# Mutating a helical minibinder against an F420-dependent oxidoreductase

This site on an F420-dependent oxidoreductase from Actinomycetes poses a problem of mixed chemistry: charged, aliphatic and aromatic side chains lie close together across strands, helices and loops. Covering nonpolar surface releases water favorably, but covering a polar group is costly unless the binder replaces its lost partners.

Target sequence: MSESRTPDSTPTADLLTPDLRRLLARPNPCVMATLRRDGSPVTVPTWYRLVGDRIHLNLDAGRVRLQHLRRDPRVALSVVEADDWYSHVSIQGRITEIAEDPDLSGIDALARHYTDQPYPVRDRARVDAWVEIERVHTWGSAARS

Starting binder, 63 residues: MTEDLRILRDQLIETTAARASPKVSPALAIEIHRFLMNSDYSSYEAYDRTVAELHERFPALFR

The predicted pose of the binder on its target:
Amino acid sequence: MSESRTPDSTPTADLLTPDLRRLLARPNPCVMATLRRDGSPVTVPTWYRLVGDRIHLNLDAGRVRLQHLRRDPRVALSVVEADDWYSHVSIQGRITEIAEDPDLSGIDALARHYTDQPYPVRDRARVDAWVEIERVHTWGSAARS
Amino acid sequence: MTEDLRILRDQLIETTAARASPKVSPALAIEIHRFLMNSDYSSYEAYDRTVAELHERFPALFR
């Protein structure tokens, strides 16, 4: 059966060069930006994972940044290589999926990626949020292809 | 509590959880989280006191 389905018509795979995939595959420091109602940006350090061509995030359901994203799905991420401040990527994208994480497997995947341990806090509601990447700008080793 | 102070609280809790996860036991990580969830964020001065108390009570986070 022929399929011609293109989710969101975004050629994200073309943005994700091999060197950028290697940077994003590691548990690097990441800062996330969301937008307040008046359009001003707010940042927070956060964990991320690259899963296929999307960025995986997980948030406590009470976070202010979740309220921002439900109103305005635009997001920016800055990912810096942990041992090389001069290697980094600026990512612009949008949240295209938010789903409950009732068994905490989403936050556990991030916690194991960054710390080799499951997430310790088990009694708070969380959500997975998925970023479709729209634009990247790379520097240093992430730019070396 | 203003949105700005809620954002500061969220940042402190998120970054502290990430720092604690590889360094301390699950029981201590829960204790730290509970401390932060119950702390005073009603002003910037209260926020600064909460940060100072975090350092004083949980030095293992910062070694």
């Amino acid at each position: 059966m022929s399929e011609s389905r293109t989710p969101d018509s975004t050629p994200t795979a073309d943005l994700l060069t091999p060197d950028l995939r290697r940077l994003l595959a590691r548990p690097n420091p990441c800062v996330m930006a969301t937008l307040r109602r008046d359009g001003s940006p707010v940042t927070v350090p956060t964990w991320y994972r690259l899963v296929g061509d999307r960025i995986h995030l997980n948030l406590d359901a009470g976070r202010v940044r979740l309220q921002h994203l439900r109103r305005d799905p635009r997001v920016a991420l800055s990912v810096v290589e942990a041992d090389d401040w001069y290697s980094h990527v600026s990512i612009q994208g949008r949240i295209t999926e938010i789903a409950e994480d009732p068994d905490l497997s989403g936050i556990d995947a991030l916690a194991r990626h960054y710390t080799d341990q499951p997430y310790p806090v088990r009694d708070r509601a969380r959500v997975d949020a998925w970023v479709e990447i729209e634009r990247v700008h790379t520097w240093g080793s992430a730019a070396r292809s | 509590m203003t949105e700005d102070l809620r954002i500061l609280r969220d940042q402190l809790i998120e970054t502290t959880a990430a720092r604690a996860s590889p360094k301390v036991s699950p029981a201590l990580a829960i204790e730290i989280h509970r401390f932060l969830m119950n702390s005073d964020y009603s002003s910037y001065e209260a926020y600064d006191r909460t940060v100072a108390e975090l350092h004083e009570r949980f030095p293992a986070l910062f070694r």

Every structure and binding effect described here is predicted by computation, not measured. Each step mutates the incumbent, the best design so far, and is compared with it. All mutations are in the binder.

## Step 1: A18R

A18 lies in helix 1, with no assignable contacts because the starting design has no reliable placement on the target. Arginine here is computed to be unfavorable. The variant cannot be placed reliably either, so contacts offer no explanation.

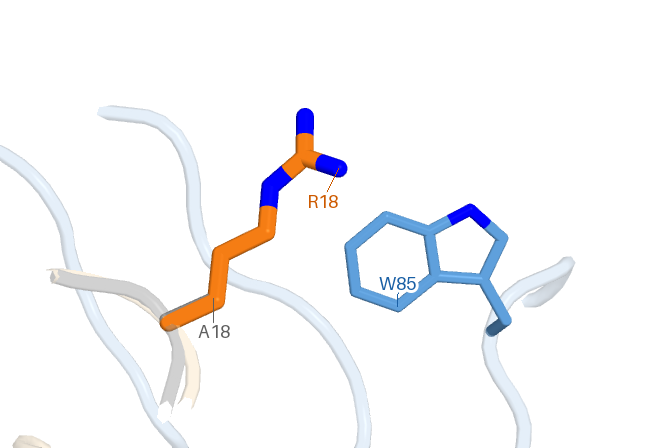
A18R near target W85, designs overlaid, with the old side chain gray, the new one orange and target residues blue. Throughout, dashed lines are the polar contacts of just the one model drawn; the text goes by what most predictions agree on, which may be fewer bonds.

## Step 2: E3N/D10Q/P22L

These mutations remove two acids and a proline from helix 1, all without known contacts. Computed binding goes down. The binder's position remains uncertain, and the loss cannot be assigned to any one mutation.

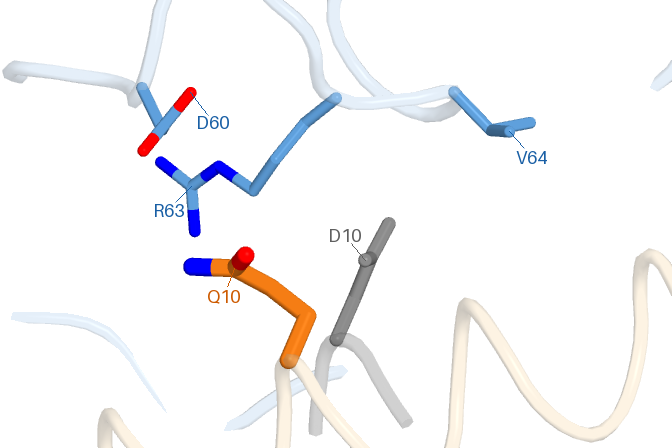
D10Q with target D60, R63 and V64.

## Step 3: E3D/D10F/E14D

Two helix 1 glutamates shorten and D10 becomes aromatic, again with no established partners to lose. The variant is predicted to bind worse. It has no dependable pose to interpret, and the starting design remains the incumbent.

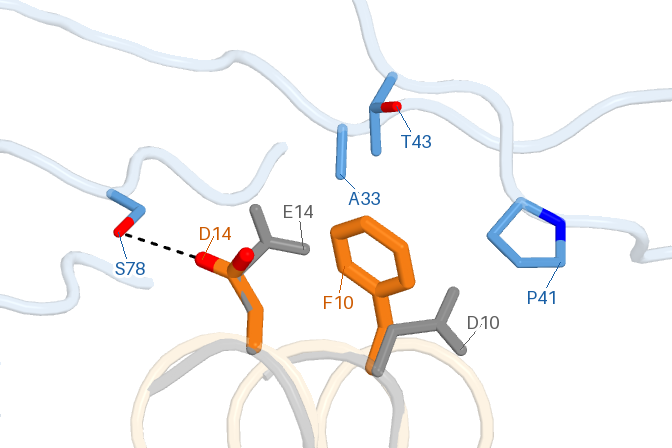
E14D and D10F, designs overlaid, with target A33, P41, T43 and S78.

## Step 4: A18I/P22L

A18 and P22, whose contacts are undefined, become larger, branched hydrophobic residues. Computed binding goes up sharply, and both mutations enter the incumbent.

The binder now adopts a well-defined pose. I18 rests against target P45, T46 and W47, while L22 grazes target Y114 and T115. Isoleucine plausibly covers a largely nonpolar patch, and replacing proline may steady the end of helix 1. P22L does not rescue the design in step 2, which hints at a role for I18, but neither mutation is tested alone.

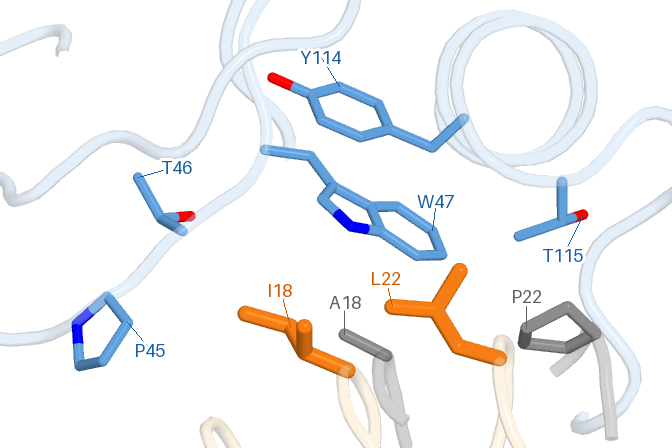
A18I and P22L with target P45, T46, W47, Y114 and T115.

## Step 5: R6W/I30Y/H33Y

R6 in helix 1 brushes target V64, while I30 and H33 in helix 2 lie against target P120 and V121, respectively. Placing large aromatics at all three is computed to be strongly unfavorable.

Those contacts persist, Y30 also reaches target V121, and Y33 hydrogen-bonds to target D60 and R63. Binder E14 even gains contact with target R65. The contacts do not explain the loss, a reminder that a busier interface need not be a better one.

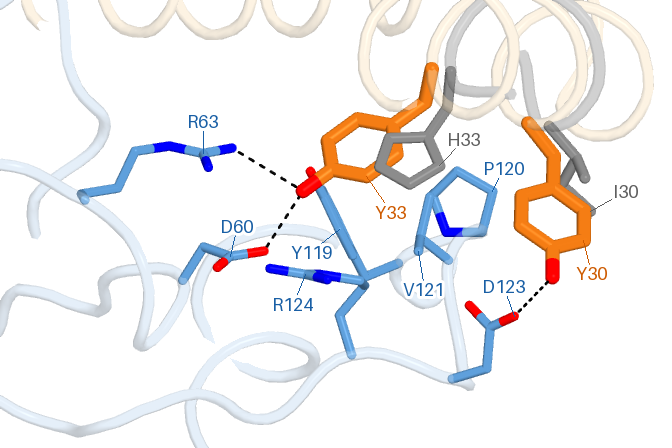
H33Y and I30Y with target D60, R63, P120, V121 and neighbors.

## Step 6: D10Y/I13G/P26V

D10 leans on target R63 and hydrogen-bonds to the backbone of target V64. I13 only skims target R63, as P26 in helix 2 does target P120. The triple mutant is predicted to bind much worse and loses its defined pose. Tyrosine may not fit where aspartate meets the backbone, and glycine may loosen helix 1.

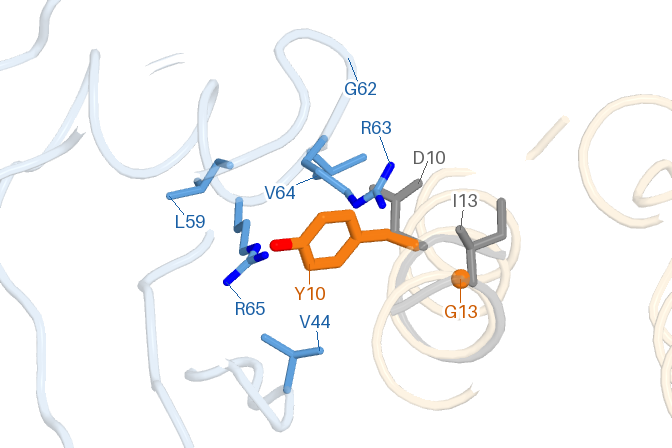
D10Y and I13G, designs overlaid, with target R63, V64, R65 and neighbors.

## Step 7: Q11K/I18E/I30Y

Q11 hydrogen-bonds to the backbone of target T43 and touches target V44. I18 covers target P45 through W47, and I30 meets target P120. With all three replaced, computed binding drops steeply, and no reliable pose remains. Burying a carboxylate at position 18 or losing the glutamine's hydrogen bond could each be costly, but their effects are not separated.

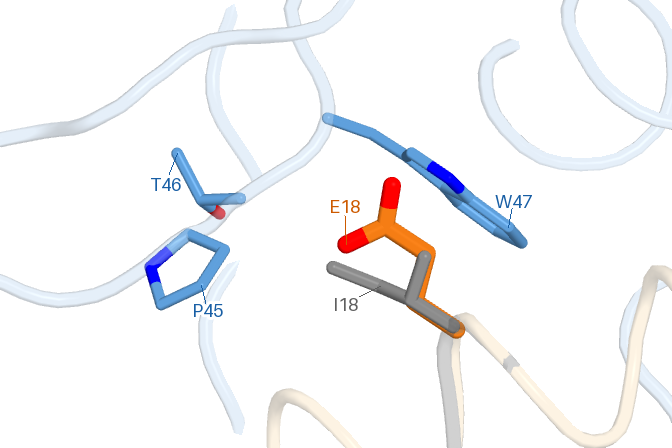
I18E, designs overlaid, with target P45, T46 and W47.

## Step 8: E14D/I30R/A60S

E14 touches target V44 and forms salt bridges with target R63 and R65. I30 sits against target P120, while A60, in a loop, has no lasting target contact. The combination is computed to be favorable and becomes the incumbent.

D14 keeps the salt bridges and now lies against target R63. R30 retains contact with target P120 and adds a hydrogen bond to its backbone, while S60 stays out of the interface. Elsewhere, binder T15 meets target P45, and binder E3 loses a hydrogen bond to target H68. Arginine's nonpolar stem and hydrogen-bonding tip may suit position 30, though this step cannot apportion credit.

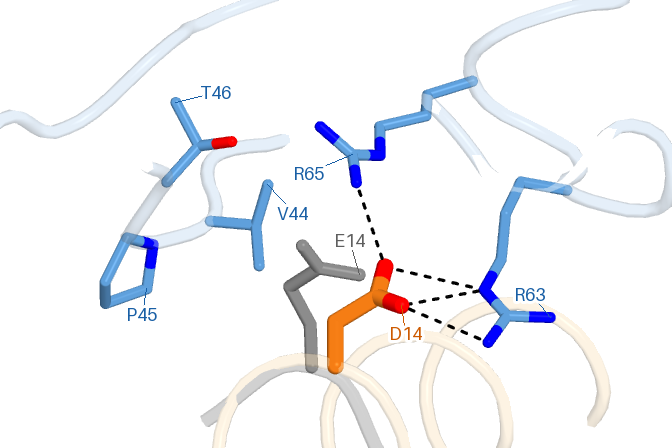
E14D with target V44, P45, T46, R63 and R65.

## Step 9: H33R

In the incumbent, H33 nestles against target V121 and R124. The arginine variant is predicted to bind much worse.

R33 still touches target V121 but brings positive charge close to target R124, and the pose shifts. Binder E3, D10 and S21 gain interactions, but D10 loses its backbone hydrogen bond, T15 leaves target P45, and I18 leaves target T46. Repulsion at helix 2 plausibly disturbs the seating of helix 1.

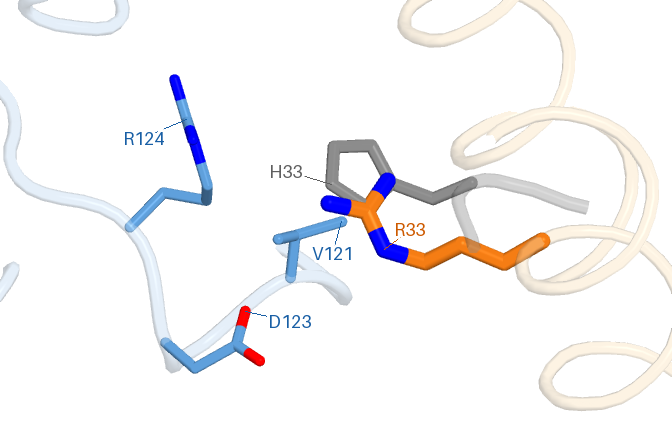
H33R with target V121, D123 and R124.

## Step 10: E3R/I13R/R34M

E3 pairs with target R36 and touches target V64. I13 lightly contacts target R63, and R34 in helix 2 has no consistent target partner. Computed binding falls a long way, and the pose becomes uncertain. Both new arginines occupy positions near target arginines, so repulsion is a reasonable inference.

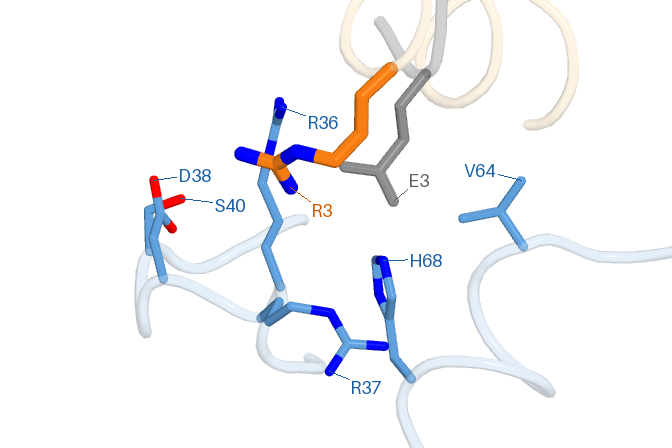
E3R, designs overlaid, with target R36, V64, H68 and neighbors.

## Step 11: D4F

D4, near the start of helix 1, forms a salt bridge with target R36. Phenylalanine is computed to be strongly unfavorable, leaving no trustworthy pose. This single mutation shows that position 4 matters in the model, probably through its charge pairing, although the ring's bulk could also interfere.

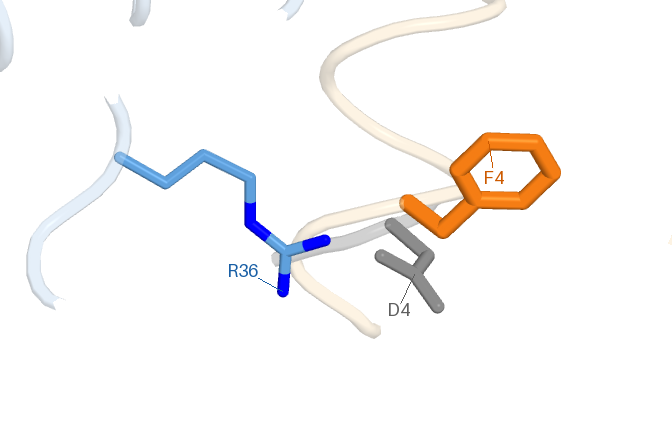
D4F with target R36.

## Step 12: D10V/M37E

D10 contacts target R63 and the backbone of target V64, while M37 in helix 2 lies along target R124. The double mutant is predicted to bind far worse and cannot be placed with confidence. Valine's side chain cannot hydrogen-bond, which may account for the loss, but M37E may contribute.

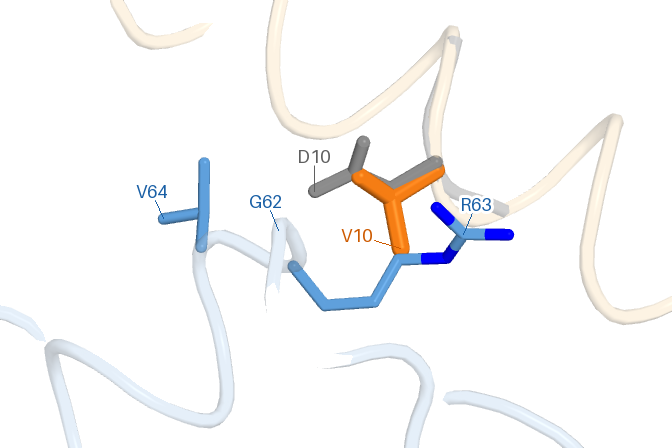
D10V, designs overlaid, with target G62, R63 and V64.

## Step 13: A17M

A17 in helix 1 just reaches target Y119. With methionine, computed binding goes up, and the mutation is carried forward. M17 makes light contact with target Y119, P120 and V121. Its flexible, nonpolar side chain probably fills some space beside this loop that alanine leaves open.

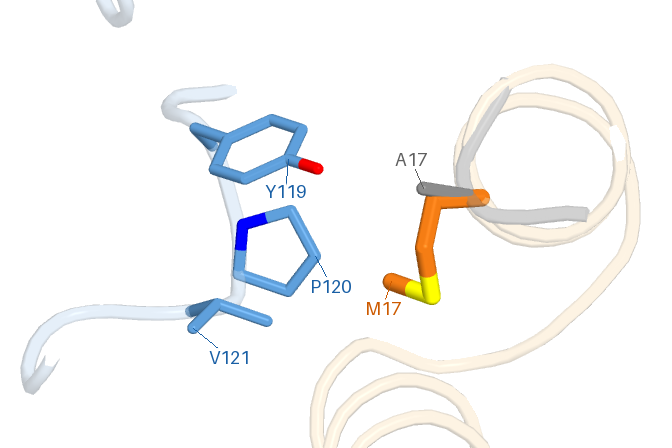
A17M with target Y119, P120 and V121.

## Step 14: L22M/A27E/S60A

L22 now rests on target T115, whereas A27 in helix 2 and S60 make no persistent target contact. Computed binding is essentially unchanged, so the incumbent stays. M22 lies against target W47 and Y114 instead, and E27 and A60 remain unengaged. Position 22 seems to trade one contact surface for a comparable one.

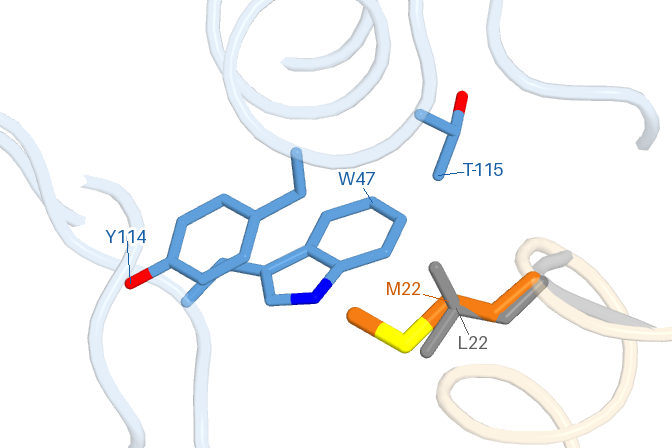
L22M with target W47, Y114 and T115.

## Step 15: D10N/L22V

D10, hydrogen-bonded to the backbone of target V64, becomes an amide, and L22, against target T115, shortens. The pair is computed to be highly unfavorable.

N10 still meets target R63 but lacks the hydrogen bond. V22 hardly reaches target T115, and binder M37 loses contact with target R124. Aspartate's charge may matter as well as its shape, though valine's shorter reach and lower helix propensity are also candidates.

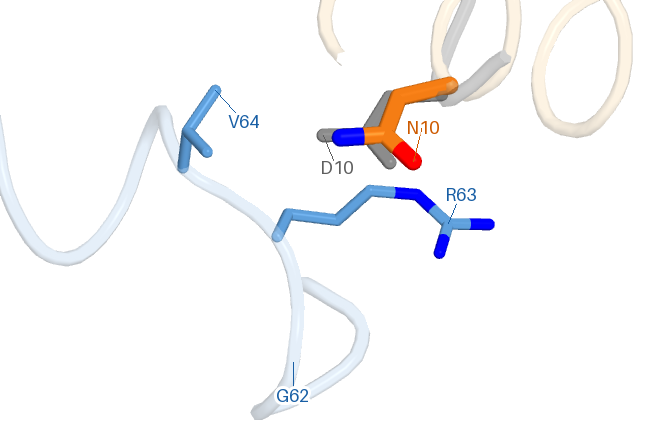
D10N with target G62, R63 and V64.

## Step 16: S21I/L22H/M37E

S21 and L22, late in helix 1, contact target W47 and T115, respectively, and M37 contacts target R124. This variant is predicted to bind worse.

I21 spreads across target W47, T115, Y119 and P120, and H22 keeps target T115, but binder I18 loses target P45. E37 forms a salt bridge with target R124 while approaching the like charge of target D60. That repulsion, or displacement of I18, may outweigh the added contacts.

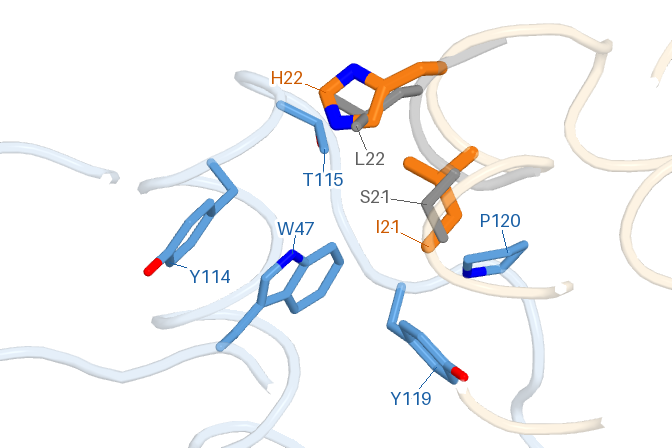
S21I and L22H with target W47, Y114, T115, Y119 and P120.

## Step 17: E3W

E3 has a salt bridge to target R36 and lies against target V64. Computed binding goes down with tryptophan. W3 contacts target R36, V64 and H68, but the broader coverage apparently does not repay the lost charge pair.

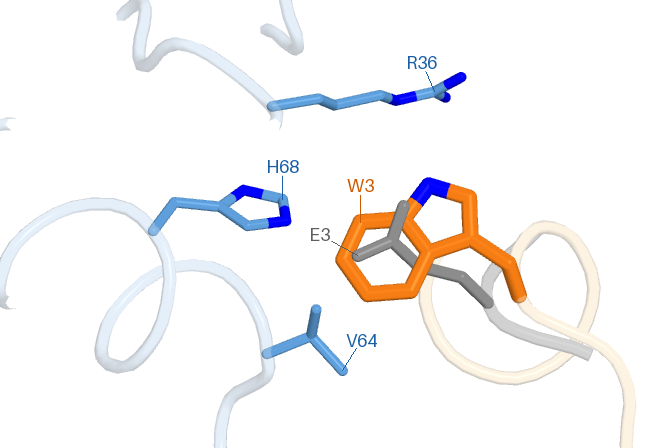
E3W with target R36, V64 and H68.

## Step 18: D14E

D14 lies against target R63 and pairs with target R63 and R65. With glutamate restored, the design is predicted to bind about equally well, and the incumbent keeps D14.

E14 preserves the salt bridges and touches target V44, so either acid seems to serve. Together with the neutral result of step 14, which includes S60A, this points indirectly to I30R as the likeliest source of the gain in step 8.

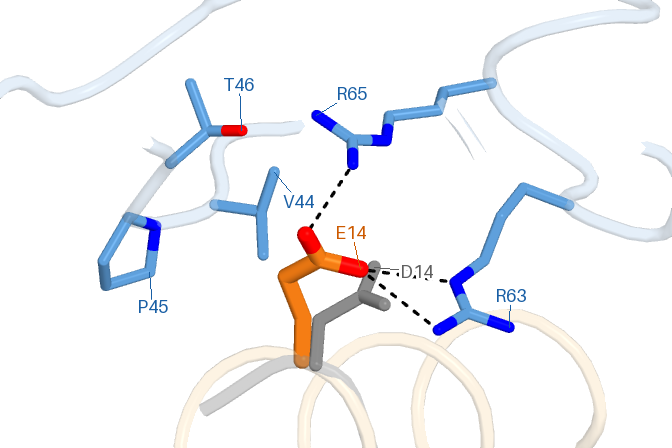
D14E with target V44, P45, T46, R63 and R65.

## The resulting design and what the target wants

The best design is the incumbent from step 13, carrying E14D/A17M/A18I/P22L/I30R/A60S. It is predicted to bind far better than the start, with a confidently modelled interface.

Final sequence: MTEDLRILRDQLIDTTMIRASLKVSPALAREIHRFLMNSDYSSYEAYDRTVAELHERFPSLFR

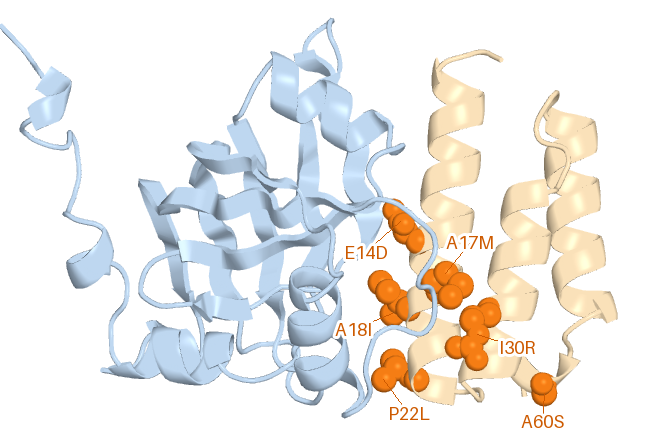
The final complex, with the target pale blue, the binder pale orange and side chains that differ from the start as orange spheres.

The predictions favor a helix 1 that presents acids first and nonpolar side chains later. Binder E3 and D4 pair with target R36, and either acid at position 14 pairs with target R63 and R65. Between them, D10 and Q11 hydrogen-bond to the target backbone, while I7, never varied, covers target V42 and V64. Every variant that replaces D10 is predicted to bind worse, although each carries other mutations too.

Farther along, the favored designs place methionine at 17 beside target Y119 through V121, isoleucine at 18 over target P45 through W47, and leucine or methionine at 22. On helix 2, they use R30 at the backbone of target P120, H33 against target V121 and R124, and M37 along target R124.

The predictions argue against positive charge facing the target's arginines and against trading the acids at 3 or 4 for aromatics. Less directly, they disfavor charge at 18 and added bulk that displaces existing contacts.